Engineer: The target is a KfrA N-terminal DNA-binding domain-containing protein from Rhodobacterales, possibly just one domain of it: MTPTTTQELQRKFADIADLISGTRPGARHQHLPKLHELVGDFARKGVGVPTTLRQMQEDLTNEAIESRFDNMPI

The starting binder is a 121-residue nanobody: EVQLVESGGGLVQPGGSLRLSCAASGFVFKWFGMSWVRQAPGKGLEWVATIDNDGSYIDYVDSVKGRFTISRDNAKKSLYLQMNSLRAEDTAVYYCAKTYIFGDYVEISYRGQGTLVTVSS

Predicted complex (target, then binder):
């Protein structure tokens, strides 16, 4: 069962934001599974997903795509 | 290390204008909301304005609506407060703050050293 309290979601949000922000650029996409899980927790609770998490999902997804294509000709 | 450096404060006459700036470093600026808070002499902290990471959400305390404008430049990692029609009661130290925005809940995670604004004849 996912946490039910708003305080638990707020704490998870702060923790993942600091974790990802503190990870080396280029390596941050490795946290996508945790990020997706937390976004899912917000969605299941029916509270709005913080804009920070949506922006992180977009940026890290782009990072992951770019790291996979480093060796492809353009 | 998070750093927020405010500037642009000073002495101004009532009815005057000032533009405050805040230079941010040590975090991914474009991921976080930002706020201005102020502290008048002998008073507690007062929230002034908040802007979301992409500028899609902006809100002000009622006493400054129509006079102050918060803005940000994510490319320059900078936050701004344009203050017009200044009044004596706007006298305070103004702080730039890194902000978590969580629905309609706002939490300040870090604030700078502040810049003094004095509105006096």
């Amino acid at each position: 069962m996912t946490p039910t309290t708003t305080q638990e979601l707020q704490r998870k949000f702060a923790d993942i934001a600091d974790l990802i922000s503190g990870t080396r650029p280029g390596a941050r996409h490795q946290h996508l599974p945790k990020l997706h899980e937390l976004v899912g927790d917000f969605a299941r609770k029916g509270v709005g997903v913080p804009t920070t998490l949506r922006q992180m999902q977009e940026d890290l997804t782009n990072e992951a795509i770019e790291s996979r294509f480093d060796n492809m000709p353009i | 290390e998070v750093q927020l450096v405010e500037s642009g404060g000073g002495l101004v006459q009532p009815g005057g204008s000032l533009r405050l700036s805040c230079a941010a470093s040590g975090f991914v600026f474009k991921w976080f909301g930002m706020s201005w808070v102020r502290q008048a002499p002998g008073k507690g902290l007062e929230w002034v304005a908040t802007i979301d990471n992409d500028g899609s959400y902006i809100d002000y305390v009622d006493s400054v609506k129509g006079r102050f404008t918060i803005s940000r430049d994510n490319a320059k990692k900078s936050l701004y407060l344009q203050m017009n029609s200044l009044r004596a009661e706007d006298t305070a130290v103004y702080y730039c703050a890194k902000t978590y925005i969580f629905g309609d809940y706002v939490e300040i995670s870090y604030r700078g050293q502040g810049t003094l604004v004095t509105v006096s004849s």

Where does it sit?

Analyst: On a helical surface. With each chain numbered sequentially, not by an antibody scheme, CDR1 meets the target around A17, S21, M56 and D59, CDR2 at T51, and CDR3 around Q10, A14 and D18. All structures and binding outcomes here are computed, not measured.

Engineer: Each round mutates the best design so far, the reference. Binder K98 in CDR3 only grazes target D18. Does K98→R help or hurt?

Analyst: Neither, by prediction, so K98 stays. Arginine forms a salt bridge with D18, but that contact brings no evident advantage.

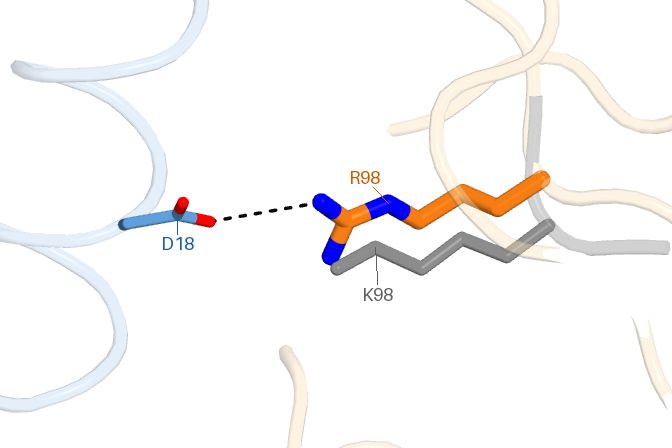
K98→R beside target D18, with the old side chain gray, the new one orange and target residues blue. Dashes in these pictures mark polar contacts in a single prediction; the discussion ignores those that don't recur across predictions.

Engineer: Binder K30 in CDR1 makes a salt bridge with target D59. Is the K30→S variant a poorer binder than the reference?

Analyst: Yes, it is predicted to be poorer, and it has no reliable placement on the target. Serine is short and uncharged, so the lost charge pair is the likely cause. K30 stays.

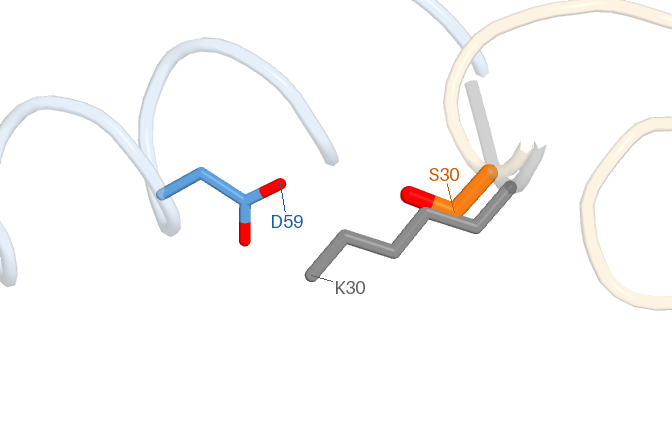
K30→S beside target D59.

Engineer: Binder N53 in CDR2 rests against target T51, and I101 in CDR3 brushes target F13 and P50. How does a variant with N53→T and I101→T fare?

Analyst: It fares better in the prediction and becomes the reference. Binder T53 hydrogen-bonds to target T52, T101 just reaches target F13, and binder W31 loses its packing against target Q55. The new hydrogen bond may contribute, but this round cannot separate the mutations.

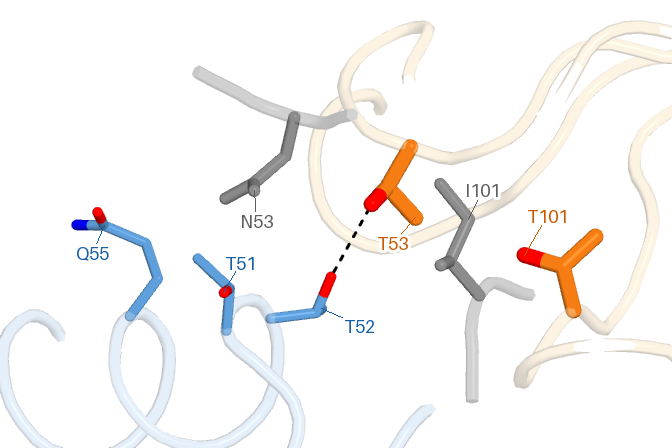
N53→T and I101→T with target T51, T52 and Q55.

Engineer: Binder Y100 lies against target A14 and D18, hydrogen-bonding to the latter, while T101 skims target F13. Would Y100→I with T101→M hurt binding?

Analyst: Yes, they are predicted to hurt badly, leaving no dependable pose, and both are dropped. Isoleucine lacks tyrosine's ring and hydroxyl, a plausible cause, though methionine may share the blame.

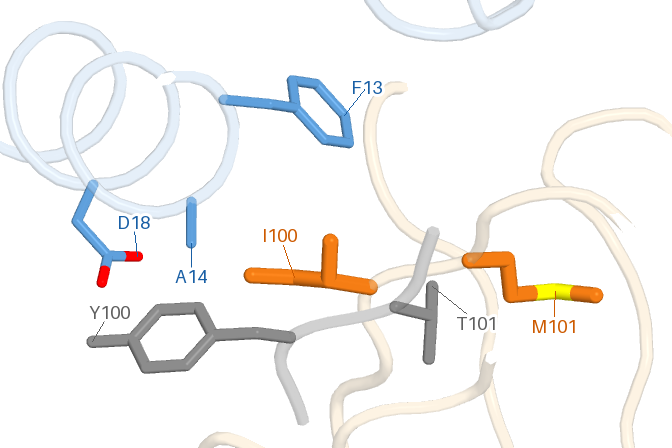
Y100→I and T101→M with target F13, A14 and D18.

Engineer: Binder F102 in CDR3 contacts target Q10, F13, F42 and P50. Which way does F102→I shift affinity?

Analyst: Upward; predicted affinity rises, and this becomes the reference. I102 lies against target Q7, Q10 and R11, and binder G103 gains a backbone hydrogen bond to Q10. The smaller, branched side chain probably lets the loop settle differently along the helix.

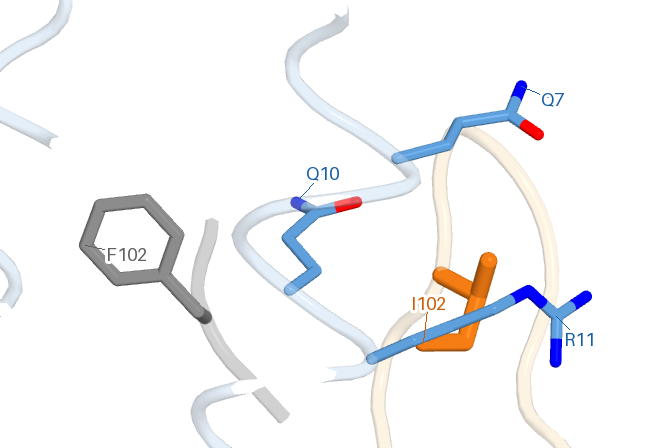
F102→I with target Q7, Q10 and R11, the old binder laid onto the new pose.

Engineer: In this reference, binder K98 forms a salt bridge with target D18, and T101 lightly touches target Q10. Do K98→E and T101→P together help or hurt?

Analyst: They hurt greatly in the prediction, with no clear docking position, so neither is kept. Glutamate would likely repel D18, and proline could distort the loop. Either might be responsible.

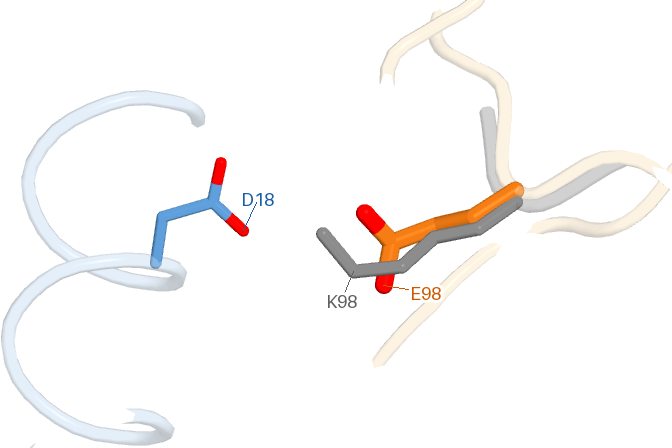
K98→E beside target D18, the variant laid onto the earlier design's pose.

Engineer: Binder D52 in CDR2 has no consistent contact with the target. Is the D52→S variant a poorer binder?

Analyst: No, it is predicted to be a better one, and it becomes the reference. Serine makes no lasting contact either, so the contacts do not explain the gain.

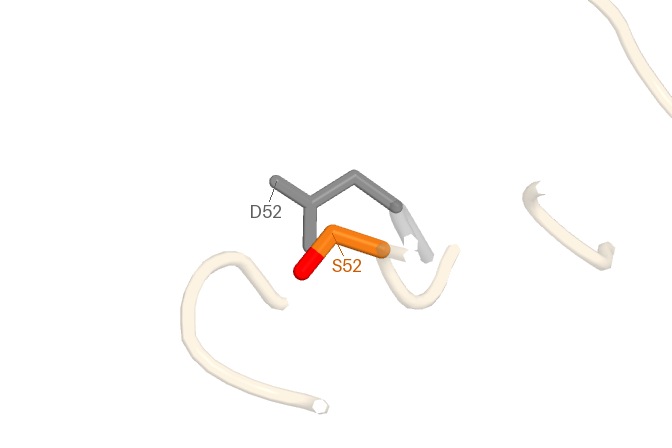
D52→S, with no target residue close enough to draw.

Engineer: Binder W31 in CDR1 covers target I20, S21, M56 and L60 and hydrogen-bonds to D59. How does W31→Y fare against the reference?

Analyst: It is predicted to fare better and is carried forward. Y31 sits against target T52 and M56 and still hydrogen-bonds to D59. Perhaps the smaller ring fits more comfortably while its hydroxyl serves the same acidic partner.

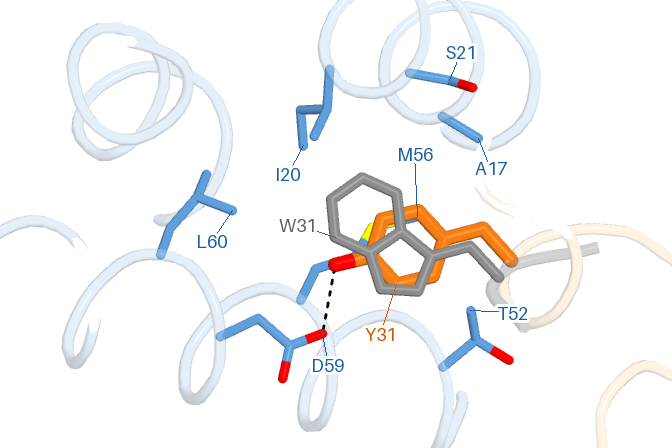
W31→Y with target A17, I20, S21, T52, M56, D59 and L60.

Engineer: Binder K98 still pairs with target D18. Would K98→S hurt how the nanobody sticks?

Analyst: Yes, it is predicted to hurt severely, and no trustworthy pose emerges. K98 stays. Since arginine is tolerated and serine is not, a long, positively charged side chain seems to matter, which also fits the glutamate variant.

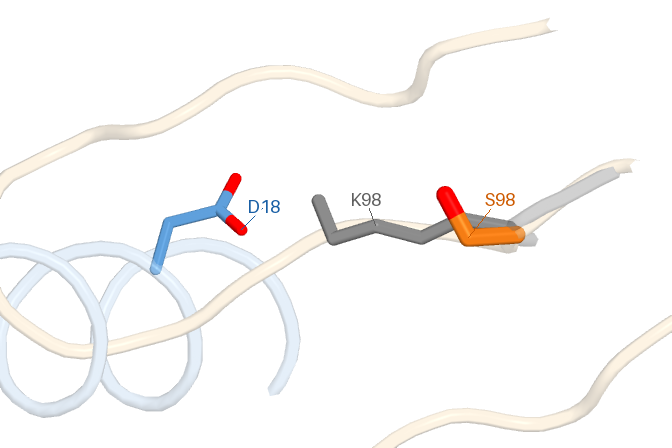
K98→S beside target D18, the variant laid onto the earlier design's pose.

Engineer: Binder F32 in CDR1 presses against target A17, D18 and S21. In which direction does F32→I move affinity?

Analyst: Downward; predicted affinity drops steeply, so F32 stays. The variant's placement is uncertain. Isoleucine is hydrophobic too, but probably cannot cover this patch of helix as a flat ring does.

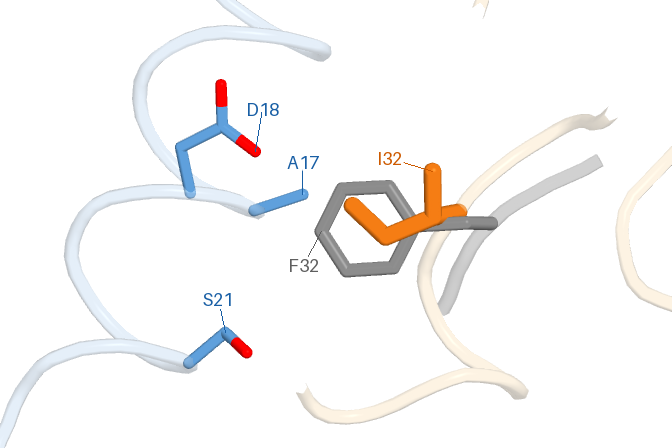
F32→I with target A17, D18 and S21.

Engineer: Binder I102 leans on target Q10 and R11. Does I102→Q help or hurt?

Analyst: It hurts predicted binding a great deal and is discarded. Glutamine only brushes target Q7 and Q10, and binder G103 loses its backbone hydrogen bond to Q10. A flexible polar side chain apparently fails to seat the loop.

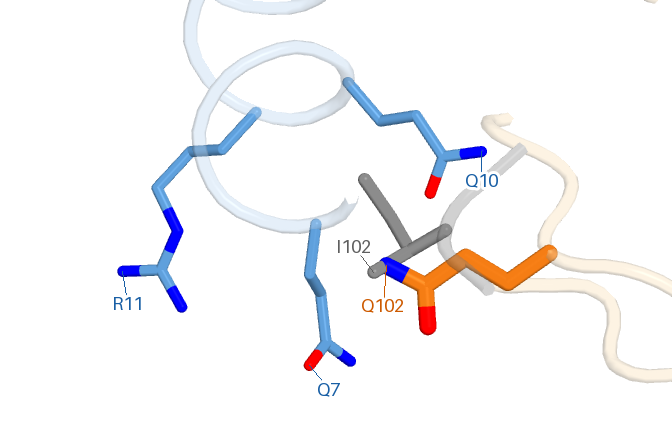
I102→Q with target Q7, Q10 and R11.

Engineer: Binder F27 in CDR1 makes glancing contact with target S21. Is the F27→Y variant a poorer binder?

Analyst: No, it is predicted to be about equivalent, and the reference keeps F27. Tyrosine touches S21 just as lightly, so the added hydroxyl seems to find little to do.

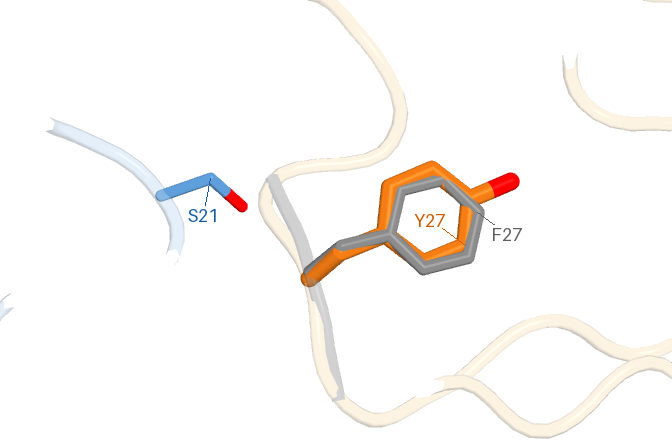
F27→Y beside target S21.

Engineer: With binder F32 resting on target A17, D18 and S21, how does F32→N fare?

Analyst: Far worse, by prediction, with no convincing bound arrangement, so F32 remains. Neither a small polar side chain nor a branched hydrophobic one substitutes for it, suggesting that the ring's size and shape matter.

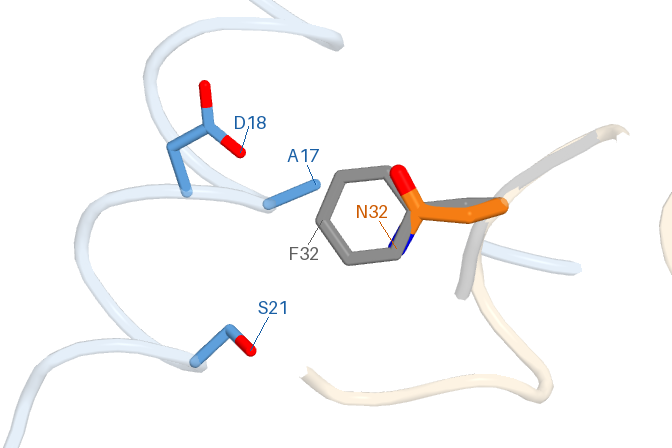
F32→N with target A17, D18 and S21, the variant laid onto the earlier design's pose.

Engineer: Binder I102 contacts target Q10 and R11. Would I102→F, restoring the starting residue, hurt binding?

Analyst: Yes, the predicted loss is large, and I102 stays. Phenylalanine lies against target Q10 and F13, and the backbone hydrogen bond from binder G103 to Q10 disappears. This supports the idea that the side chain's shape positions the neighbouring backbone.

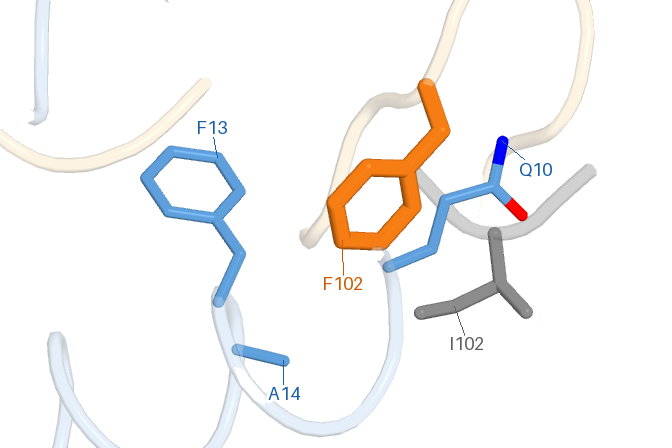
I102→F with target Q10, F13 and A14, the old binder laid onto the new pose.

Engineer: Binder K30 pairs with target D59, and Y100 contacts target A14 and D18, with a hydrogen bond to D18. Which way do K30→E and Y100→H together shift affinity?

Analyst: Sharply downward in the prediction, without a well-defined pose, and both are rejected. Glutamate probably repels D59, and histidine may not reach D18 as tyrosine does. Their shares of the loss are unknown.

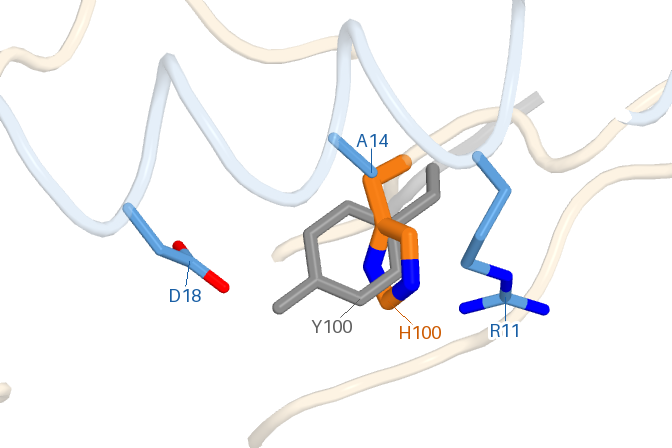
Y100→H with target R11, A14 and D18, the variant laid onto the earlier design's pose.

Engineer: Does I102→D, at the binder position lying against target Q10 and R11, help or hurt?

Analyst: It is predicted to hurt heavily, and the variant cannot be placed reliably. I102 is retained. Despite the positive charge of nearby R11, aspartate presumably lacks the nonpolar surface needed along those target side chains.

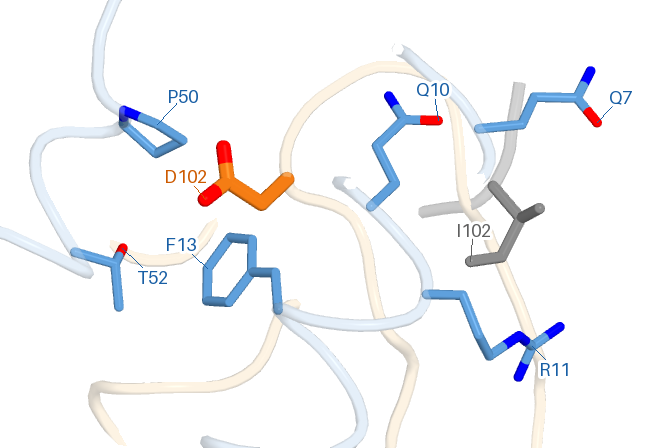
I102→D with target Q7, Q10, R11, F13, P50 and T52, the variant laid onto the earlier design's pose.

Engineer: Binder T53 both nestles against target T52 and hydrogen-bonds to it. Is the T53→N variant a poorer binder?

Analyst: Yes, it is predicted to be much poorer, so T53 stays. Asparagine keeps the hydrogen bond but loses the packing, which threonine's methyl-bearing branch may supply. This isolates the value of threonine at 53 in the present reference, while the effect of I101→T alone remains unknown.

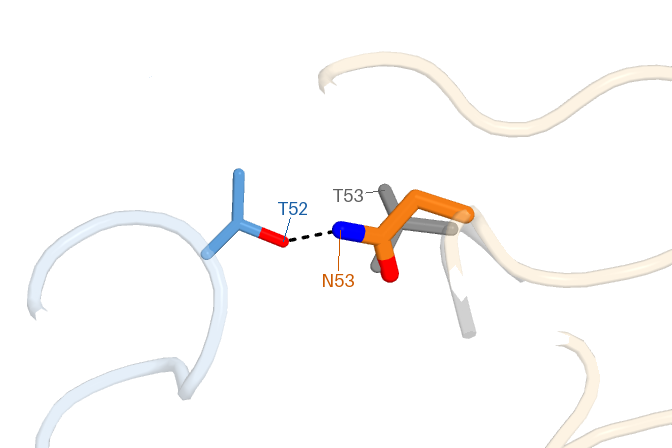
T53→N beside target T52.

Engineer: Which design comes out best overall?

Analyst: The one carrying W31→Y, D52→S, N53→T, I101→T and F102→I, which has a confidently modelled interface and is predicted to bind far better than the start: EVQLVESGGGLVQPGGSLRLSCAASGFVFKYFGMSWVRQAPGKGLEWVATISTDGSYIDYVDSVKGRFTISRDNAKKSLYLQMNSLRAEDTAVYYCAKTYTIGDYVEISYRGQGTLVTVSS

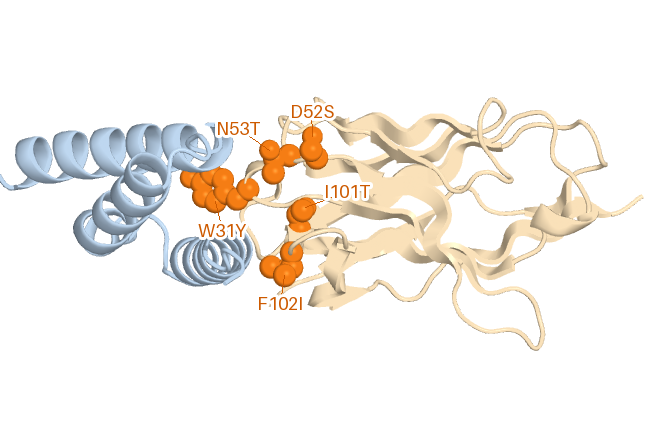
The whole final complex, target pale blue and binder pale orange, with side chains that differ from the start as orange spheres.

Engineer: What does this target want from a binder?

Analyst: The predictions favor positive side chains at binder positions 30 and 98, facing target D59 and D18. They favor tyrosine at 31, meeting target T52, M56 and D59, and phenylalanine at 32, over target A17, D18 and S21. Tyrosine at 100 also looks useful against target A14 and D18, although it is never mutated alone.

Compact, branched side chains are preferred at 53, where threonine both packs and hydrogen-bonds with target T52, and at 102, where isoleucine accompanies the backbone bond from binder G103 to target Q10. Binder V28 against target S21 and a salt bridge from binder E107 to target R11 complete the modelled interface, both untested. Serine is favored over aspartate at binder position 52 for unclear reasons.

The predictions argue against removing or reversing the positive charges at 30 and 98, giving up the ring at 32, returning to asparagine at 53, or putting a polar, acidic or bulky aromatic side chain at 102.